# Side-chain replacements in a minibinder against a bacterial magnesium transporter

The target is a bacterial magnesium transporter.

Target sequence: MQATGQELPGLRVTVDKVVHHRDANFPPETPHAFVYFLTVSNLSQSTVRLLGRKWIIRSADGTVEVVEGDGIVGQTPRIPSGDSFSYNSYHLTGHPVTAEGAFHGTTEDGQRIFVRIPAFEMIPPADPLE

Starting binder sequence: RPTDEEVIVEVYAEVLKAHNRIRRRLRRDPRLARRLYREFARALRRIVREARRLSDLNYATILQGALEDARRAGASQSFLDVLAAVAEENR

Here is the predicted structure of the unmutated complex.
């Protein structure tokens, strides 16, 4: 996350669902796909536009991957007061990770703001004995 | 009838399987690249068309989600271009 703006009271991210999927034909080094569903809710008095993201992906061995980029799923969504923006994406992994991060953007008045993405785990299930 | 979640997971699964298949085949013969990416584009368009029949979702957004992880994972620019093109077709 860049050194930008302030956390905007009333802007909130929820991690609605995380769904695990695997397939023998996925890349063998990273066979676990975690499809995650997020909602950004704007309970503030301001209209905001989200401009970019920063993700921090932590492995149990202490390895950290930082992913930054412009836009959110190819968009710069405008979220009026009382509205929300929902999307889904996936993450491939071969091992357990924890993801967290932030979205950053601006209010219509040009104030720079951000909202934290609450941490969530992507833990491959153990193989069942059947 | 699949749920919206199941439709999304299926689209992502097909992208992931295609990525792995293309990587394997290009290791054997890099000259196949143009053919393989053309085949991927056709297959992806078909998959999205069928998914659209099942569930009224924002497929541009779904495919951009796949593009973000593929870029993180180091997919080739040609792979990313196919995702972007099909995403744009579904705006």
């Amino acid at each position: 996350m860049q050194a930008t703006g302030q956390e905007l009271p009333g802007l909130r991210v929820t991690v609605d669902k995380v769904v695990h999927h695997r397939d023998a034909n996925f890349p063998p080094e990273t066979p676990h796909a975690f499809v995650y569903f997020l909602t950004v809710s704007n309970l503030s008095q301001s209209t905001v536009r989200l401009l970019g993201r920063k993700w921090i992906i932590r492995s149990a061995d202490g390895t950290v991957e930082v992913v930054e980029g412009d836009g959110i799923v190819g968009q710069t969504p405008r979220i009026p007061s009382g509205d929300s923006f929902s999307y889904n994406s996936y993450h491939l992994t071969g091992h357990p990770v924890t993801a967290e991060g932030a979205f950053h953007g601006t209010t219509e008045d040009g104030q720079r703001i951000f909202v934290r993405i609450p941490a969530f785990e992507m833990i491959p299930p153990a193989d069942p004995l059947e | 009838r699949p749920t919206d979640e199941e439709v999304i997971v299926e689209v992502y699964a097909e992208v992931l399987k295609a990525h792995n298949r293309i990587r394997r085949r290009l290791r054997r013969d890099p000259r196949l690249a143009r053919r393989l990416y053309r085949e991927f584009a056709r297959a992806l368009r078909r998959i999205v068309r069928e998914a659209r029949r099942l569930s009224d979702l924002n497929y541009a957004t779904i495919l951009q989600g796949a593009l973000e992880d593929a870029r993180r994972a180091g997919a080739s620019q040609s792979f990313l271009d196919v995702l972007a093109a099909v995403a744009e077709e579904n705006r």

Every structure and binding outcome here comes from computation rather than experiment.

## Step 1: E68R

Can I order E68R without worrying about losing binding?

Prediction: No, binding likely drops sharply. Binder Glu68, on helix 3, forms a salt bridge with target Arg53 and a hydrogen bond to the backbone of target Val73. With arginine, the binder cannot be placed reliably, plausibly because two positive charges now meet. The starting design remains the baseline, the best design so far.

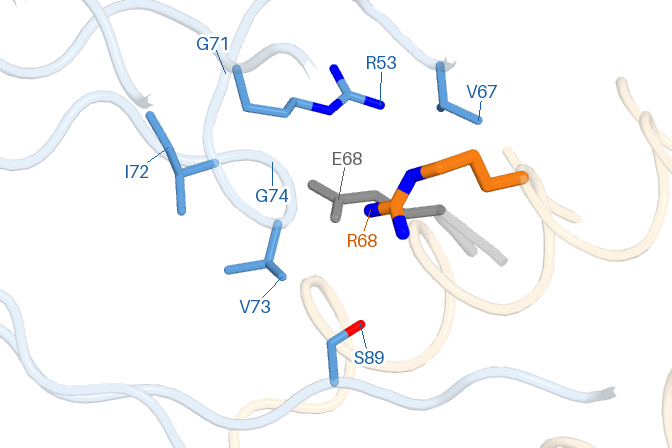
E68R, with the old side chain gray, the new one orange, and target residues including Arg53 and Val73 blue. The close-ups each come from a single predicted structure, whose polar contacts are dashed; a bond that most other predictions lack is treated as absent in the text.

## Step 2: T61Q

Is binding preserved, improved, or reduced following T61Q?

Prediction: Improved. On binder helix 3, Thr61 touches target Val73 and hydrogen-bonds to target Gln75. Glutamine keeps both contacts, adding packing against target Tyr87 and a hydrogen bond to the backbone of target Ser86. Its greater length seems to bring that strand within reach. T61Q joins the baseline.

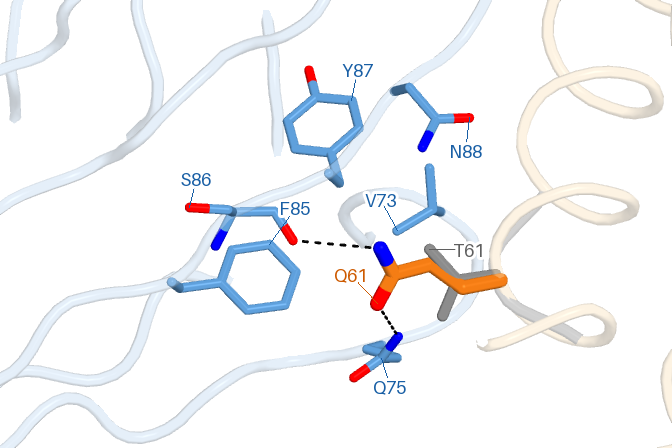
T61Q beside target Val73, Gln75, Ser86 and Tyr87.

## Step 3: Q61S

How does the Q61S variant fare against the target compared with the baseline?

Prediction: It fares far worse. Serine retains the hydrogen bond to target Gln75 but gives up glutamine's contacts with target Val73, Ser86 and Tyr87. It is probably too short to span this site. The binder keeps Gln61.

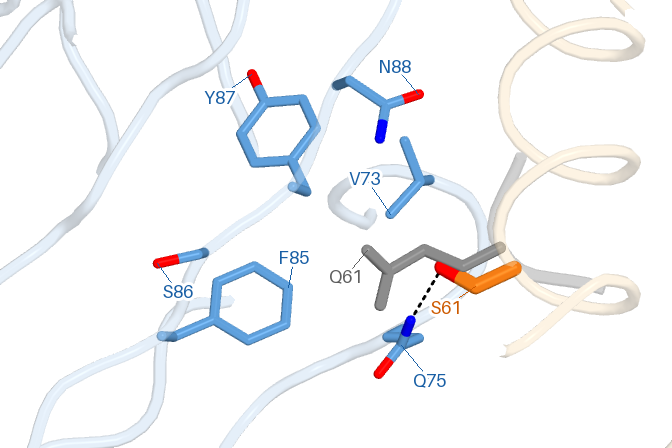
Q61S beside target Val73, Gln75, Ser86 and Tyr87.

## Step 4: Q61H

Is the Q61H variant better or worse at binding than the baseline?

Prediction: Much worse. Of glutamine's partners, histidine only grazes target Gln75. Binder Gly65, Ala66 and Glu68 also each lose a contact, suggesting that the rigid ring unsettles helix 3. Gln61 stays in the baseline.

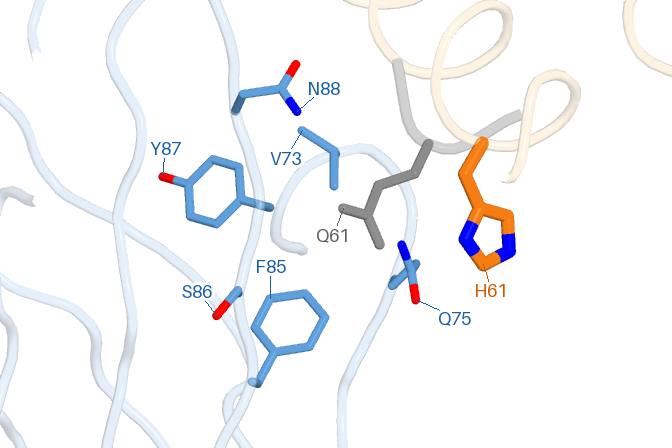
Q61H beside target Val73, Gln75, Ser86 and Tyr87.

## Step 5: G65K

Can I make G65K without sacrificing binding?

Prediction: No, binding likely falls steeply. The backbone of binder Gly65, on helix 3, hydrogen-bonds to target Ser89. Lysine instead touches target Tyr90 and bonds to its backbone, while binder Tyr12 loses contact with target Val35 and the target's Asn88 backbone. A long side chain here may wedge the surfaces apart. The baseline keeps glycine.

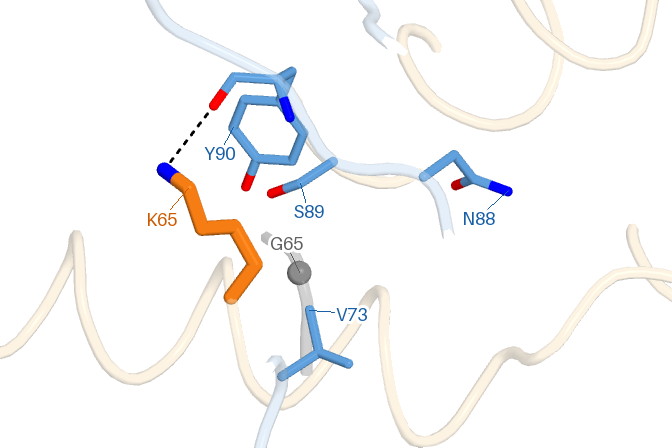
G65K with target Asn88, Ser89 and Tyr90.

## Step 6: V9S

Does V9S preserve, improve, or reduce binding?

Prediction: It reduces binding greatly. Binder Val9, on helix 1, rests against target His21 and Val35. The serine variant yields no trustworthy bound arrangement, perhaps because a small polar group cannot replace valine's hydrophobic packing. Valine stays.

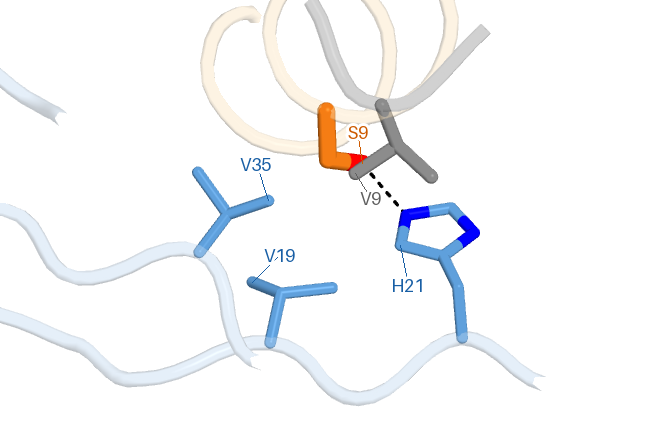
V9S with target Val19, His21 and Val35.

## Step 7: I8V

How does I8V fare compared with the baseline?

Prediction: It fares better. Both side chains sit on helix 1 against target Phe37 and Asn88, so the differences lie elsewhere. Binder Val9 reaches target Val19, and binder Glu68 and Asp69 gain hydrogen bonds to the target's Gly74 backbone and Ser89, respectively, although some other helix 3 contacts disappear. The smaller residue may let the binder settle differently. I8V is carried forward with T61Q.

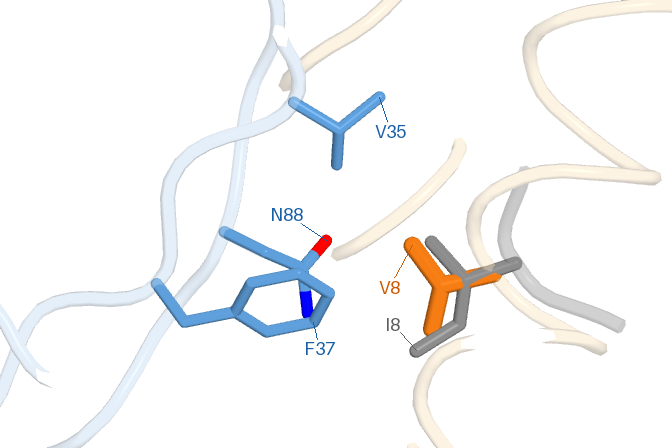
I8V near target Val35, Phe37 and Asn88.

## Step 8: L16F

Is the L16F variant worse at binding than the baseline?

Prediction: Yes, far worse. Binder Leu16, on helix 1, nestles among target Phe26, Tyr90 and Leu92. Phenylalanine keeps these neighbors and adds target Ala33, so the contacts alone do not explain the drop. The ring may be too bulky, and the replacement is not kept.

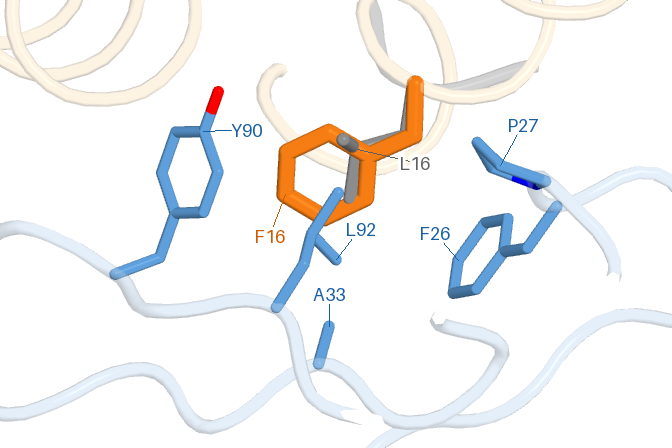
L16F among target Phe26, Ala33, Tyr90 and Leu92.

## Step 9: R23A

Can I order R23A and expect to keep binding?

Prediction: Yes, binding should hold steady. Binder Arg23, on helix 1, forms a salt bridge with Glu29 in a target loop, whereas alanine makes no lasting contact. That charge pair apparently contributes little. The baseline is unchanged.

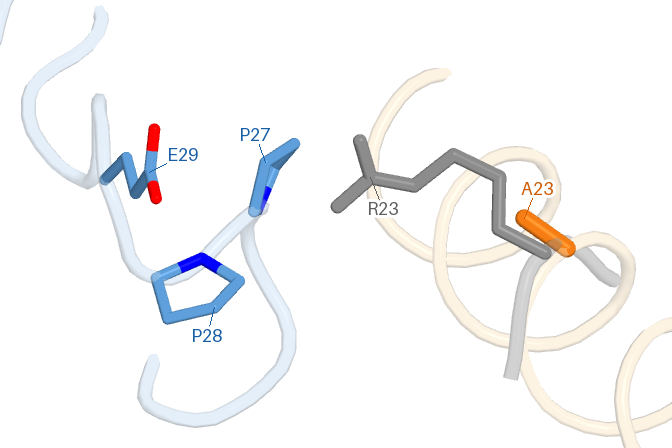
R23A near target Pro27, Pro28 and Glu29.

## Step 10: L16I

Following L16I, is binding preserved, improved, or reduced?

Prediction: Improved. Isoleucine meets target Phe26, Tyr90 and Leu92 just as leucine does, so no new partner accounts for the gain. Branching closer to the backbone may suit the shape of this hydrophobic patch. L16I joins I8V+T61Q in the baseline.

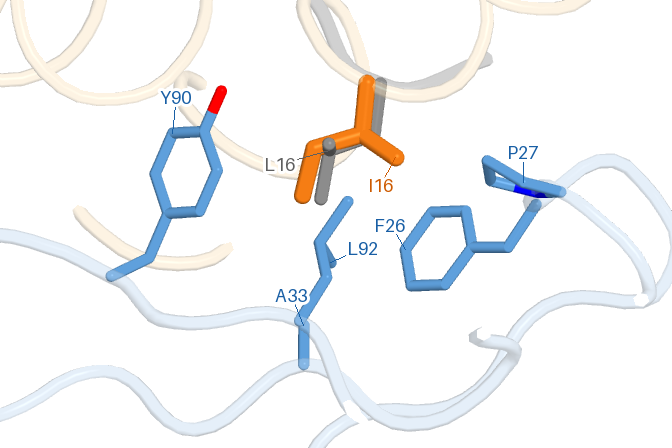
L16I among target Phe26, Tyr90 and Leu92.

## Step 11: D69F

How does the D69F variant fare next to the baseline?

Prediction: It fares about equally. Binder Asp69, on helix 3, lies against target Tyr90 and hydrogen-bonds to its backbone and to target Ser89. Phenylalanine trades those bonds for packing against target Tyr90, His91 and Leu92, and the effects may cancel. The baseline keeps aspartate.

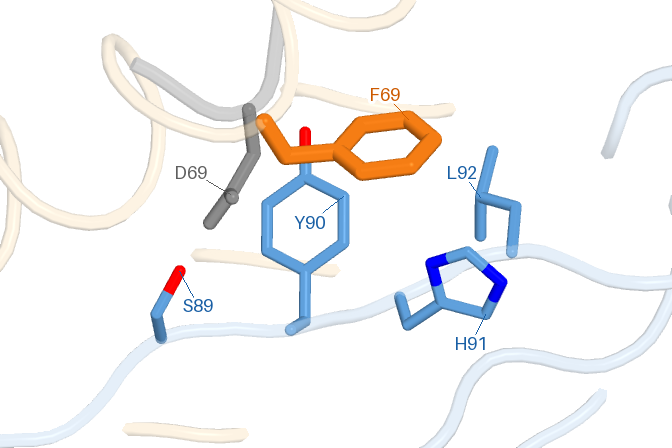
D69F alongside target Ser89, Tyr90, His91 and Leu92.

## Step 12: V8M

Does the V8M variant bind better or worse than the baseline?

Prediction: Worse. Methionine keeps valine's contact with target Phe37 but loses target Asn88. Binder Val9 also parts from target Val19, and binder Gln61 from target Phe85 and Tyr87. The longer chain may hold the binder away from these strands. Valine is retained.

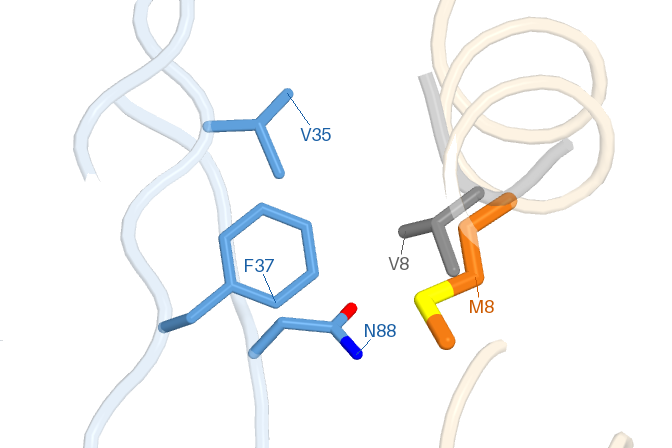
V8M near target Val35, Phe37 and Asn88.

## Step 13: D69K

Can I introduce D69K without losing binding?

Prediction: Yes, binding should stay about level. Like aspartate, lysine touches target Tyr90 and bonds to its backbone, though the bond to target Ser89 goes. Charge seems to matter little at this position. The baseline stands.

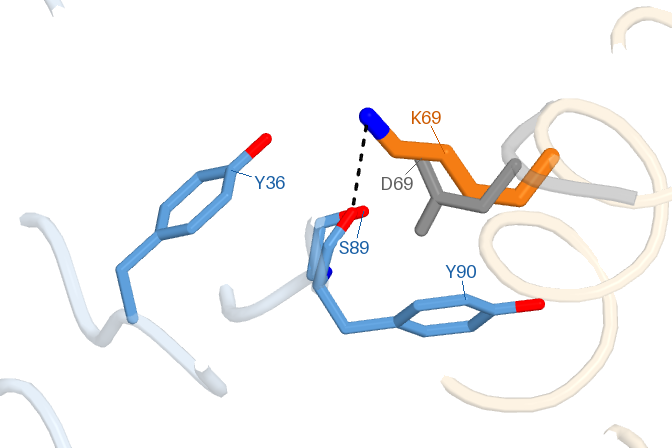
D69K alongside target Tyr36, Ser89 and Tyr90.

## Step 14: V9Y

Is binding to the target preserved, improved, or reduced with V9Y?

Prediction: Preserved. Valine touches target Val19, His21 and Val35, while tyrosine touches target His21 and Phe26. Binder Val8 also loses target Phe37. The ring's new packing may offset these losses, something serine cannot offer. The binder keeps Val9.

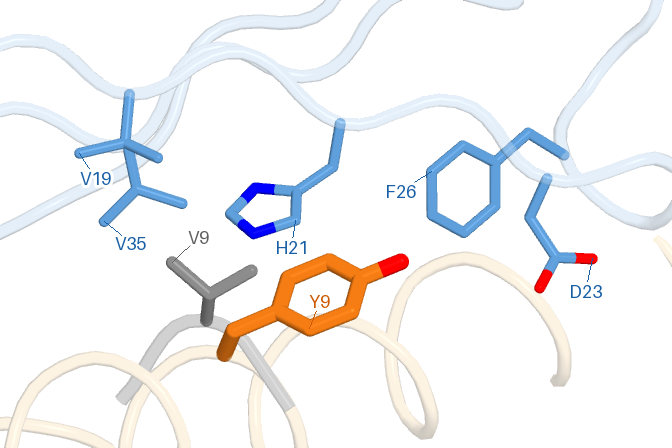
V9Y with target Val19, His21, Phe26 and Val35.

## Step 15: R72E

Briefly, how does R72E fare relative to the baseline?

Prediction: About the same. Binder Arg72, on helix 3, leans on target Val67. Glutamate keeps that contact but brings a negative charge near target Glu65. Any repulsion appears minor, possibly because water screens it. Arginine remains.

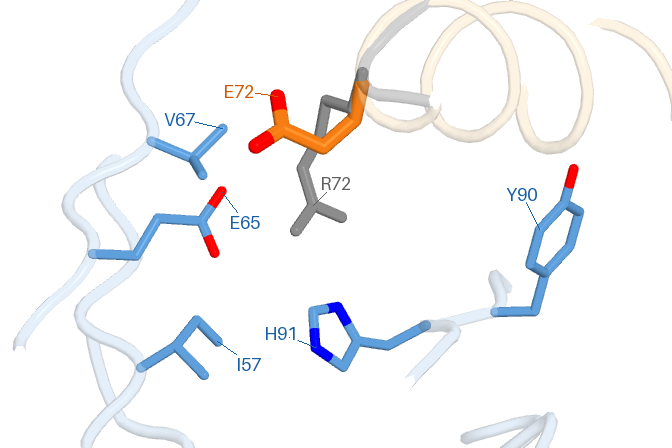
R72E near target Glu65, Val67 and His91.

## Step 16: I16Y

Is the I16Y variant a stronger or weaker binder than the baseline?

Prediction: Much weaker. Tyrosine retains target Phe26 and Leu92 but leaves target Tyr90 for the target's loop residues Asn25 and Pro27. Neighboring binder Lys17 loses its packing against target Asp23 and Phe26. As with phenylalanine, an aromatic ring seems too large here. Isoleucine stays.

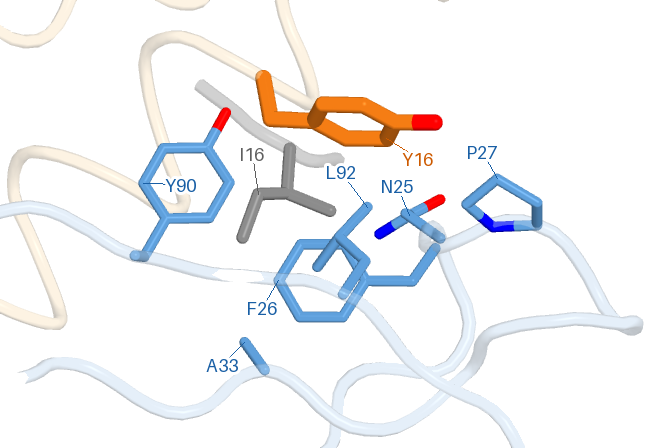
I16Y among target Asn25, Phe26, Pro27, Tyr90 and Leu92.

## Step 17: N20Q

Can I order N20Q without giving up binding?

Prediction: Yes, binding should hold. Binder Asn20, on helix 1, hydrogen-bonds to the backbone of target Asn25 and touches target Phe26 and Pro27. Glutamine keeps only the proline contact, and binder Gln61 loses hydrogen bonds too. The contacts do not explain why these losses are tolerated. The baseline keeps asparagine.

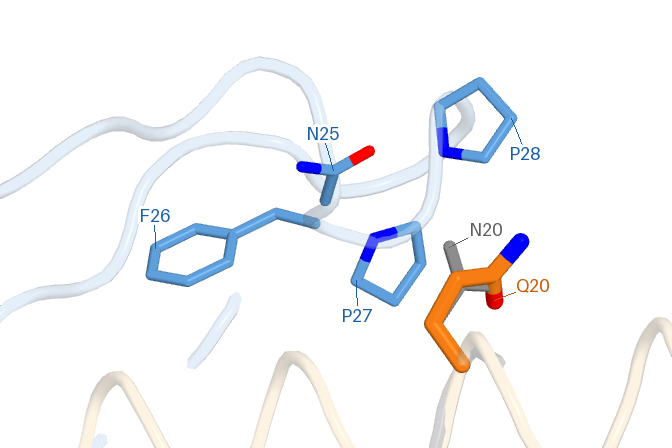
N20Q beside target Asn25, Phe26 and Pro27.

## What this target wants from a binder

The best design is I8V+L16I+T61Q. It has a confidently modelled interface and is predicted to bind far better than the start.

Final binder sequence: RPTDEEVVVEVYAEVIKAHNRIRRRLRRDPRLARRLYREFARALRRIVREARRLSDLNYAQILQGALEDARRAGASQSFLDVLAAVAEENR

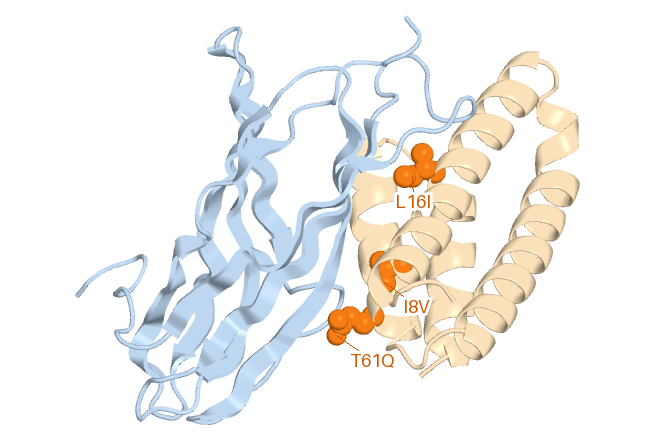
The final complex, with the target pale blue, the binder pale orange, and the I8V+L16I+T61Q side chains as orange spheres.

On binder helix 1, the predictions favor compact hydrophobic side chains: valine at position 8 against target Phe37 and Asn88, and isoleucine at 16 among target Phe26, Tyr90 and Leu92. Position 9 appears to need packing surface, which valine or tyrosine supplies. Binder Tyr12 packs and hydrogen-bonds against the target's strands, though no step tests it.

On binder helix 3, they favor glutamine at 61, linking target Gln75 and the target's Ser86 backbone, glycine over lysine at 65, and glutamate at 68 opposite target Arg53. Binder positions 20, 23, 69 and 72 tolerate the replacements tried, without predicted gain.

The predictions argue against methionine at binder position 8, serine at 9, aromatic rings at 16, serine or histidine at 61, lysine at 65, and arginine at 68.